Student: What is the starting design, and how does it sit on its target?

Tutor: It is a 72-residue minibinder against a ribonuclease P protein component from Verrucomicrobiota.

The target sequence is MNAAPPKRLRLGRPSRLQQSRDFARVRQQGERLVLGCLIANWNKLPEGAAPKLGVVTSKKIGGAVQRNRARRLLRESFRLHQHEFVQPVEIILVARNSIAGKDFAGVEKDFLTALHRAKLLKN

The starting binder is MEIREYVIDDPPEVRRLLRRLAEQYRQDPDREAVQRALYEYFAARAGTPQEALAAFLYAFDQFEQLLAEEQQ

The two are predicted to dock like this:
């Protein structure tokens, strides 16, 4: 497991993204799908690139224990299936509040269903 | 493989922005305009494009849930 420590995003205190960015460039953020306890956003990567995963949680899920659990469930879903991708992709998974009520099997089902609908997994 | 993890603090400023956008949307339904406003808000404030996208994905889902709750 080579996950970096969670990066805390402090919304409401500005930090400068490149000022020259315009809406058109930012809109090249890939495709989005909401399914069950998660949101998936993905982009195709060049051939030979390593897959990338982003996991997003919020304090609305609960305390640190609940957030850590949500991150683990999403990371594990990705880790167990990462060799099943049809092509290199970067994926951001956002935990919705409903993830708190699911066990791993439930999260994994939503993950696989989302990725199958996105046509990211081998048949 | 690269893994990044983000935690959203959900500050009051963002909640006020979402309520304002929802009110504007009810008077002039334009989902793309809401997405543009949210992208631009976070792009100006995040340290990386990935951070901005993570915040956007969370916030737009909150916006859609806010609209759905008020339809009841």
């Amino acid at each position: 497991m080579n996950a970096a420590p969670p990066k805390r995003l402090r919304l409401g205190r500005p930090s400068r993204l490149q000022q020259s960015r315009d809406f058109a460039r930012v809109r090249q953020q890939g495709e989005r799908l909401v399914l069950g306890c998660l949101i998936a956003n993905w982009n195709k990567l060049p051939e030979g690139a390593a897959p990338k995963l982003g996991v997003v949680t919020s304090k609305k899920i609960g305390g640190a224990v609940q957030r850590n659990r949500a991150r683990r469930l999403l990371r594990e879903s990705f880790r167990l299936h990462q060799h099943e991708f049809v092509q290199p992709v970067e994926i951001i998974l956002v935990a919705r509040n409903s993830i708190a009520g699911k066990d791993f099997a439930g999260v994994e089902k939503d993950f696989l269903t989302a990725l199958h609908r996105a046509k990211l997994l081998k048949n | 493989m690269e893994i990044r993890e983000y935690v959203i603090d959900d500050p009051p400023e963002v909640r006020r922005l979402l309520r304002r956008l929802a009110e504007q949307y009810r008077q002039d339904p334009d989902r793309e305009a809401v997405q543009r406003a949210l992208y631009e808000y976070f792009a100006a404030r995040a340290g990386t494009p990935q951070e901005a996208l993570a915040a956007f994905l969370y916030a737009f889902d909150q916006f859609e849930q806010l609209l759905a709750e008020e339809q009841q």

The binder's single strand pairs, backbone to backbone, with the target stretch from P51 to K59. Of its three helices, the second rests on target F23, V26 and R27, and the third covers the sheet around target I92 and V94. All structures and binding effects here are model predictions, and experiments might show otherwise.

Student: Taking that binder as the parent, what does Y6→H + L53→F + D61→L do?

Tutor: It is predicted to impair binding severely, leaving no reliable pose. In the parent, Y6 lies against target L9 and V56, L53 touches target I92, and D61 pairs with target R96. Leucine cannot keep that salt bridge, though no single mutation can be blamed.

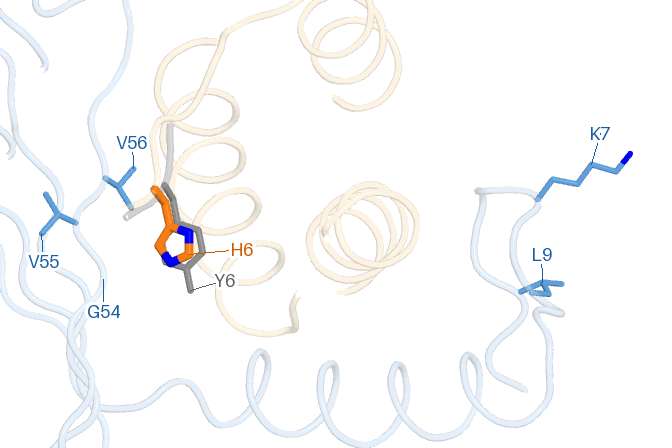
Y6→H near target L9 and V56, with the old side chain gray, the new one orange and target residues blue. Only one of the repeated predictions is pictured each time, with dashes for its possible hydrogen bonds; the discussion ignores those that don't recur across predictions.

Student: What about E5→P + I8→F + L53→Y?

Tutor: The modelled interaction gets far weaker, again without a trustworthy pose. Proline lacks the backbone NH used in strand pairing and gives up E5's salt bridges to target R71 and R75. Phenylalanine might also crowd target V56 and S58.

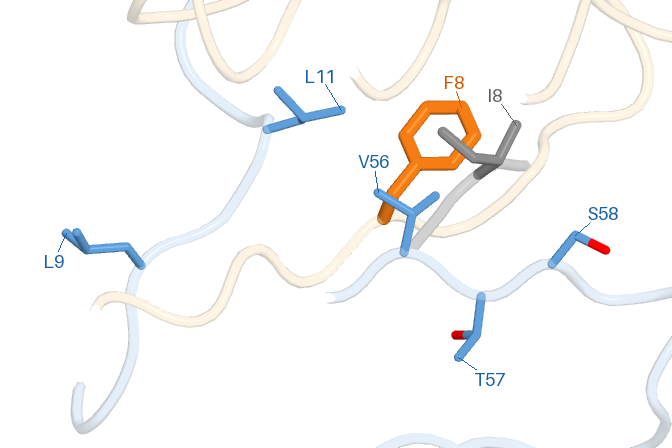
I8→F beside target V56, T57 and S58.

Student: And E5→W + A52→L?

Tutor: This design is expected to reduce affinity sharply. Tryptophan lies against target V55, R71 and R75 but forms no salt bridges, and the binder shifts. Position 52 makes no lasting contact either way.

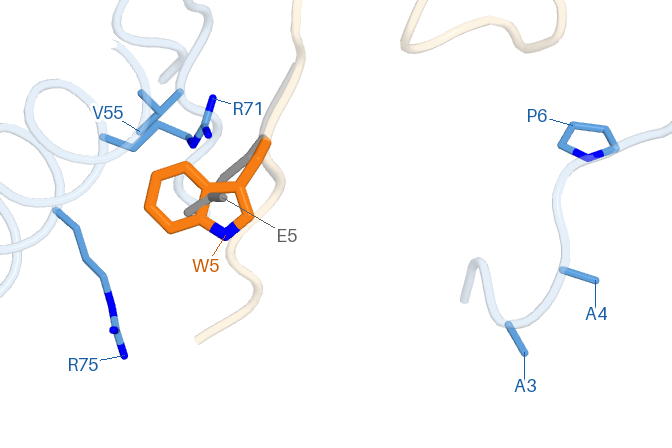
E5→W among target V55, R71 and R75.

Student: How does D9→S + A46→L + L57→K fare?

Tutor: Its modelled interaction is much weaker, and its placement is uncertain. Binder L57 sits on target I92 and V94, near R32, so lysine probably brings charge into a greasy spot beside another positive group. Serine also forfeits D9's salt bridges to target R8 and K59.

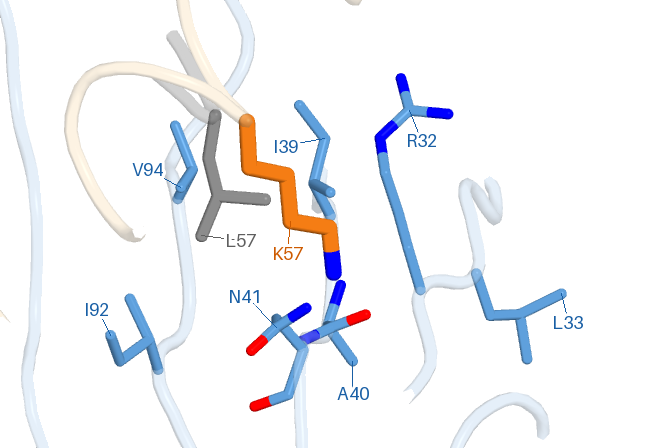
L57→K, overlaid on the parent's pose, near target R32, I92 and V94.

Student: What happens with I3→L + R45→Q?

Tutor: It is predicted to improve binding and becomes the parent. Leucine keeps isoleucine's contacts with target L53 and R75, while position 45 leaves target P14. The pose shifts, bringing binder E2 onto target K52 and binder Y39 onto target D22. Shedding a positive charge may suit this basic target.

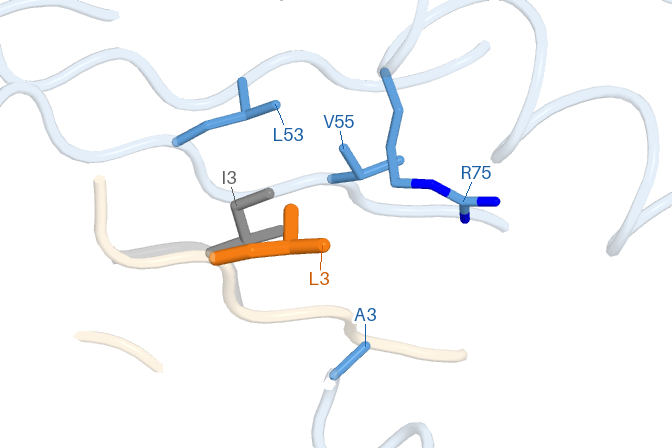
I3→L beside target L53 and R75.

Student: What comes of L3→I + E5→R + Y58→L?

Tutor: Predicted affinity is essentially unchanged, so the parent stays. Positions 3 and 58 keep their partners, while R5 trades two salt bridges for a like charge near target R71. Those bridges therefore seem dispensable, at least in this combination.

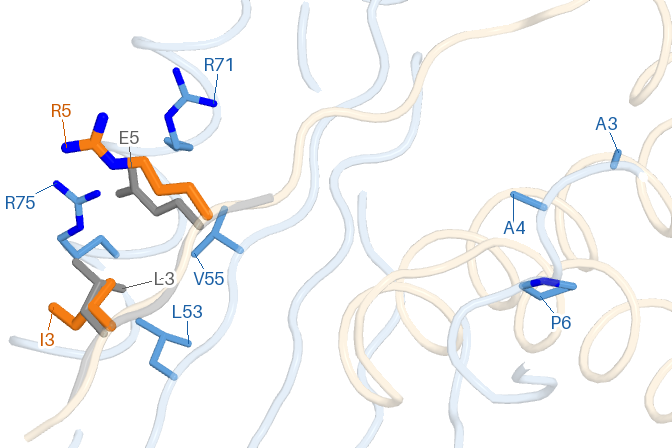
E5→R and L3→I near target L53, R71 and R75.

Student: And P11→Y + Y41→F + A44→T?

Tutor: The modelled interaction gets weaker. Positions 11 and 41 have no stable contact before or after, and position 44 goes from grazing target R13 to grazing R16 and Q19. The pose moves, but these contacts offer little explanation.

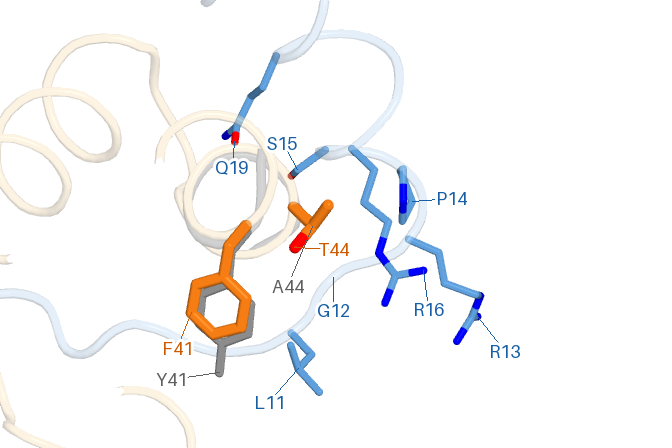
A44→T and Y41→F near target R13, R16 and Q19.

Student: What does R4→Q + A54→G do?

Tutor: It is expected to reduce affinity. Glutamine preserves the backbone hydrogen bonds to target L53 and V55. Glycine loses alanine's snug fit on target V56 and may loosen the third helix.

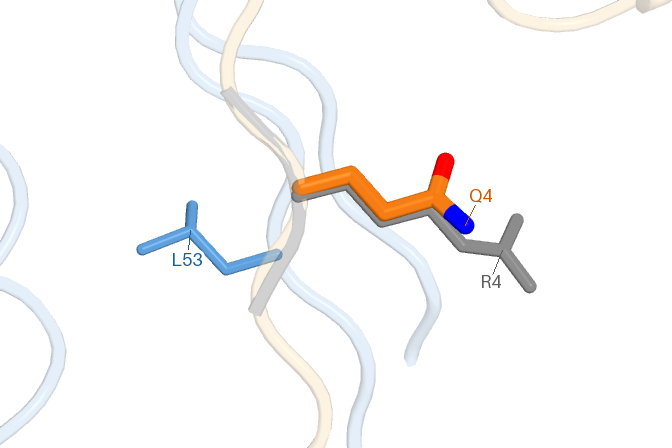
R4→Q beside target L53.

Student: How about A44→G + Q65→D?

Tutor: Predicted binding is greatly impaired. Position 44 loses a faint touch on target R13, and position 65 still just brushes target R96. Contacts don't account for so large a drop, though both new residues are poor helix formers.

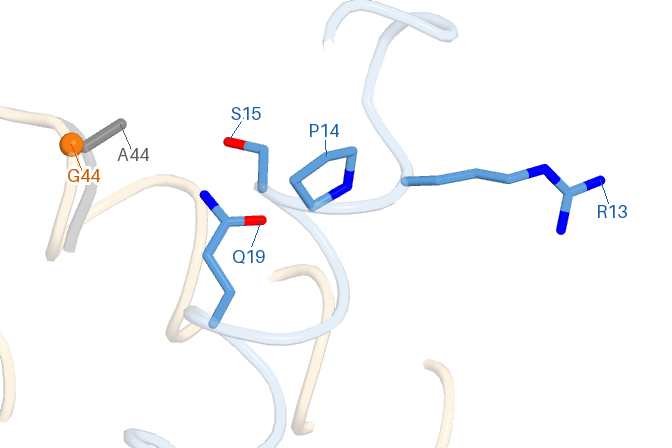
A44→G near target R13, P14 and Q19.

Student: What is the result of R4→T + Q45→L + P49→W?

Tutor: The modelled interaction weakens. T4 adds a contact with target K7 and L45 reaches target P14, while W49 only skims target V26. Meanwhile binder Q35 and Y39 come off target F23, which may outweigh those gains.

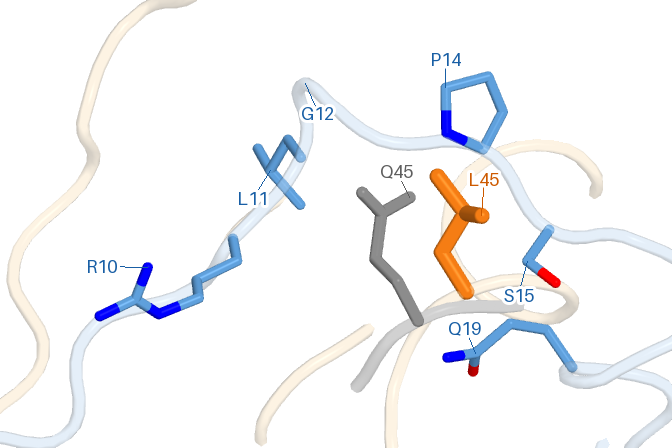
Q45→L near target L11, P14 and Q19.

Student: And Q35→H + A55→L + E64→F?

Tutor: Expected affinity falls steeply. L55 gains target L9 and L11, but the pose shifts and both position 35 and binder R36 leave target F23. Phenylalanine also removes the salt bridge from E64 to target R32.

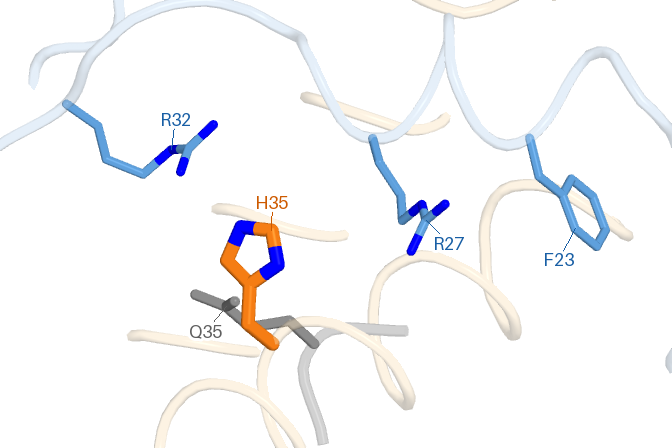
Q35→H near target F23, R27 and R32.

Student: What about D9→S + Y41→D + E64→A?

Tutor: This is predicted to impair binding heavily. Serine hydrogen-bonds to target R8 but loses the bridge to target K59, and D41 hardly reaches the target. Alanine breaks the bridge to target R32, and binder F60 leaves that arginine too, suggesting this edge matters.

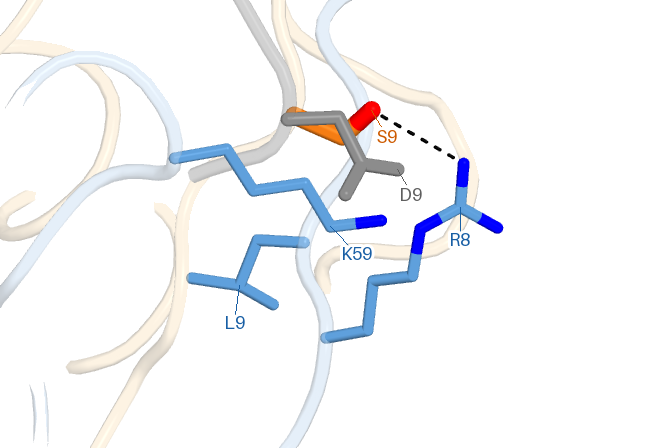
D9→S beside target R8, L9 and K59.

Student: How does V14→L + A44→T + D61→E do?

Tutor: The modelled interaction becomes far weaker. E61 retains target I39 and R96 and even adds a bridge to target R32, while L14 and T44 have no steady partners. The contacts leave this unexplained, and an extra salt bridge clearly guarantees nothing.

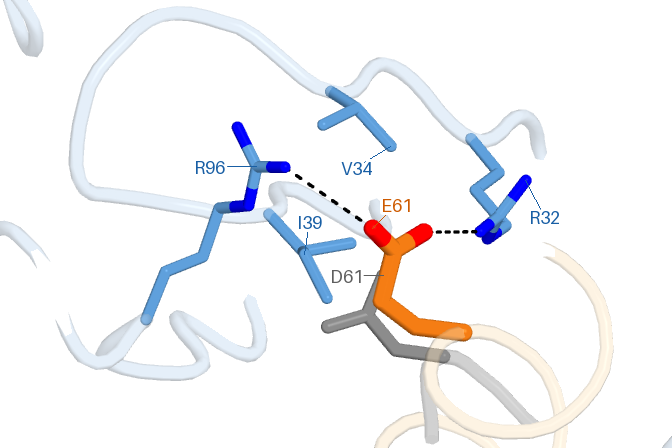
D61→E among target R32, I39 and R96.

Student: What follows from M1→H + Q35→N + F60→P?

Tutor: Affinity is expected to drop drastically, and no dependable pose emerges. The original residues touch target F78, F23 and R32, respectively. Proline within the third helix probably distorts it, although the other mutations may contribute.

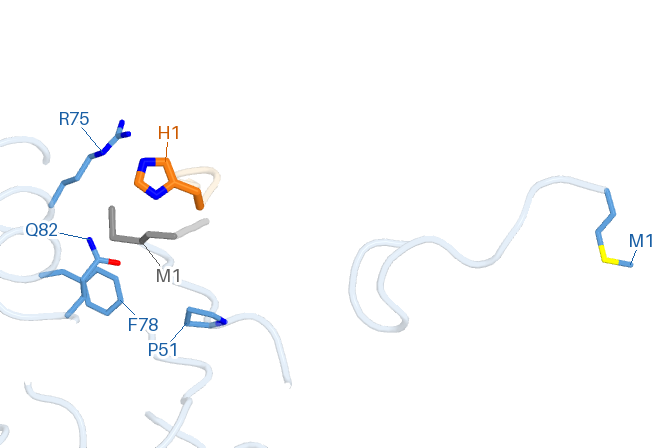
M1→H near target P51, F78 and Q82.

Student: And Y6→L + E40→R + E51→D?

Tutor: It is predicted to impair binding. Leucine keeps the strand pairing and target V56, R40 stays on target Q19, and D51 gains a bridge to target K7. However, binder A54 loses target V56, and the added positive charge may be unwelcome.

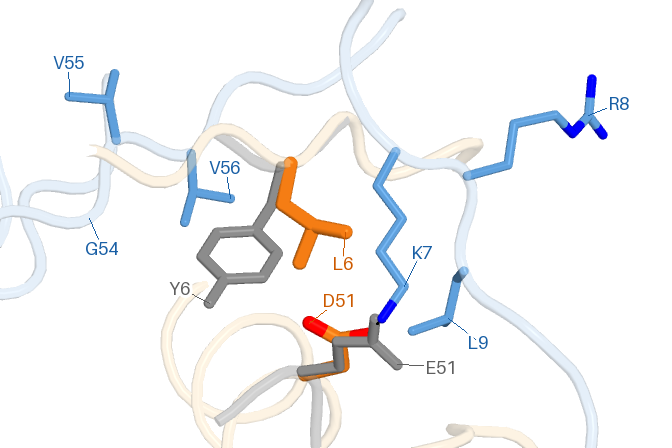
Y6→L and E51→D near target K7 and V56.

Student: What does Y6→N + Y41→E give?

Tutor: A much weaker modelled interaction, with no convincing pose. Small, polar asparagine probably covers target V56 poorly. Y41 has no steady target contact, but replacing it might disturb the binder's own fold.

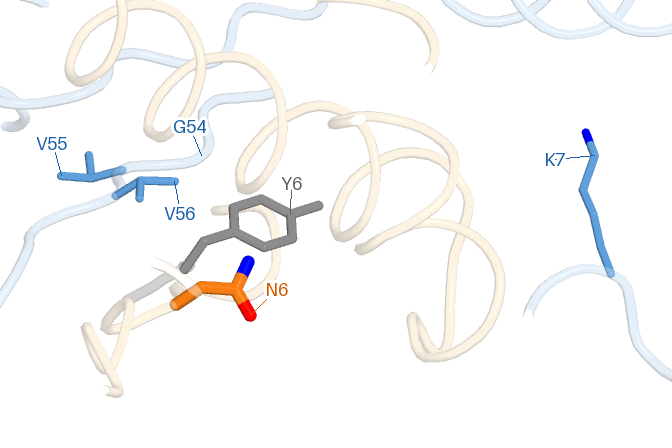
Y6→N beside target V55 and V56.

Student: How about I8→V + Q50→D + L53→F?

Tutor: This is expected to enhance affinity, and it becomes the parent. Valine keeps isoleucine's contacts, and D50 has no lasting partner. Where leucine touches only target I92, phenylalanine spans target V26, N41 and I92, plausibly filling the space better. So L53→F is tolerable, despite appearing in a design that loses its pose.

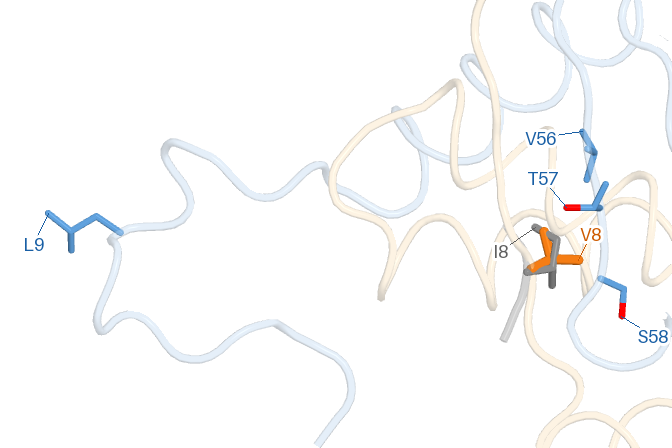
I8→V beside target V56 and S58.

Student: What happens with D10→T + G47→P + Q62→E?

Tutor: The modelled interaction gets stronger, making this the new parent. The salt bridge to target K60 passes from binder D10 to E62, while binder D9 loses its bridge to target K59. P47 makes no steady contact but may stiffen its loop. Their separate contributions are unknown.

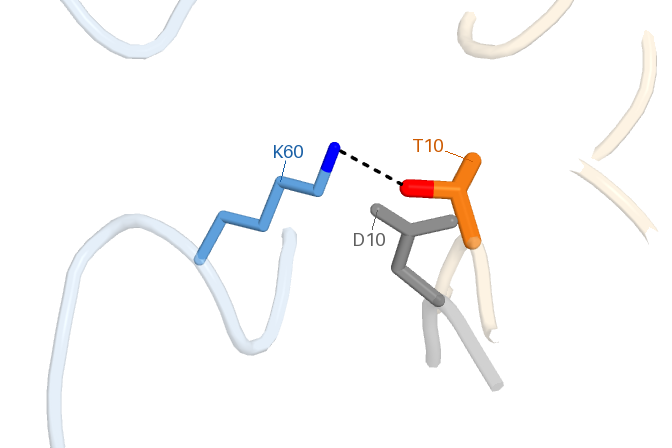
D10→T beside target K60.

Student: And L3→T + V7→T + R15→E?

Tutor: Predicted binding stays about level, so the parent is kept. T3 still touches target L53 and R75, T7 swaps contact with target K59 for a hydrogen bond to target R71, and E15 pairs with target K60. The added polar contacts bring no net gain.

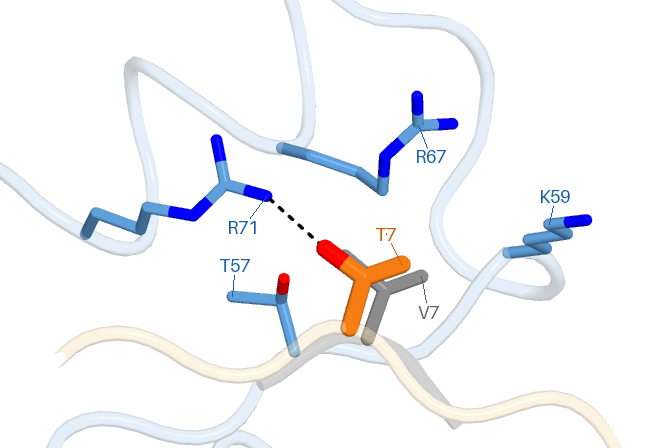
V7→T near target K59 and R71.

Student: Which design is best overall?

Tutor: The one carrying I3→L + I8→V + D10→T + R45→Q + G47→P + Q50→D + L53→F + Q62→E. It is predicted to bind far more strongly than the start, with a confidently modelled interface.

Its sequence is MELREYVVDTPPEVRRLLRRLAEQYRQDPDREAVQRALYEYFAAQAPTPDEAFAAFLYAFDEFEQLLAEEQQ

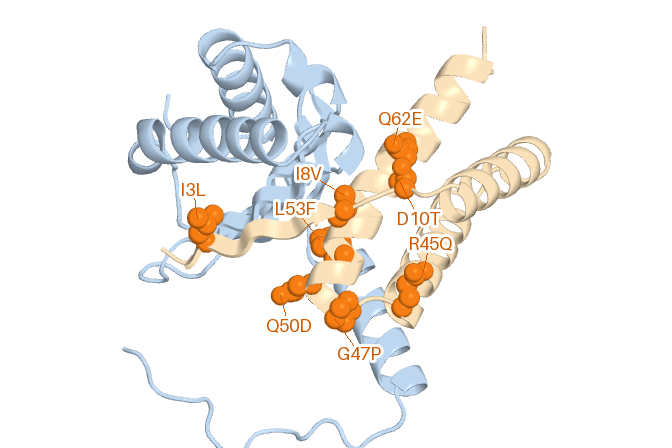
The final complex, with the target pale blue, the binder pale orange and side chains that differ from the start as orange spheres.

Student: So what does this target want from a binder?

Tutor: The predictions favor an unbroken strand at binder positions 2 to 8, paired with the target's sheet. Tyrosine at 6 and valine or isoleucine at 8 cover target V56, while position 3 accepts leucine, isoleucine or threonine. On the helices, they favor R36 and Y39 against target F23, a hydrophobic face of F53, A54 and L57, and an acidic rim where D61, E62 and E64 meet target R96, K60 and R32.

They disfavor proline in the strand or mid-helix, glycine in helices, lysine at 57, small polar residues at 6 and loss of the acid at 64. Since the mutations come in groups, each of these preferences remains an inference.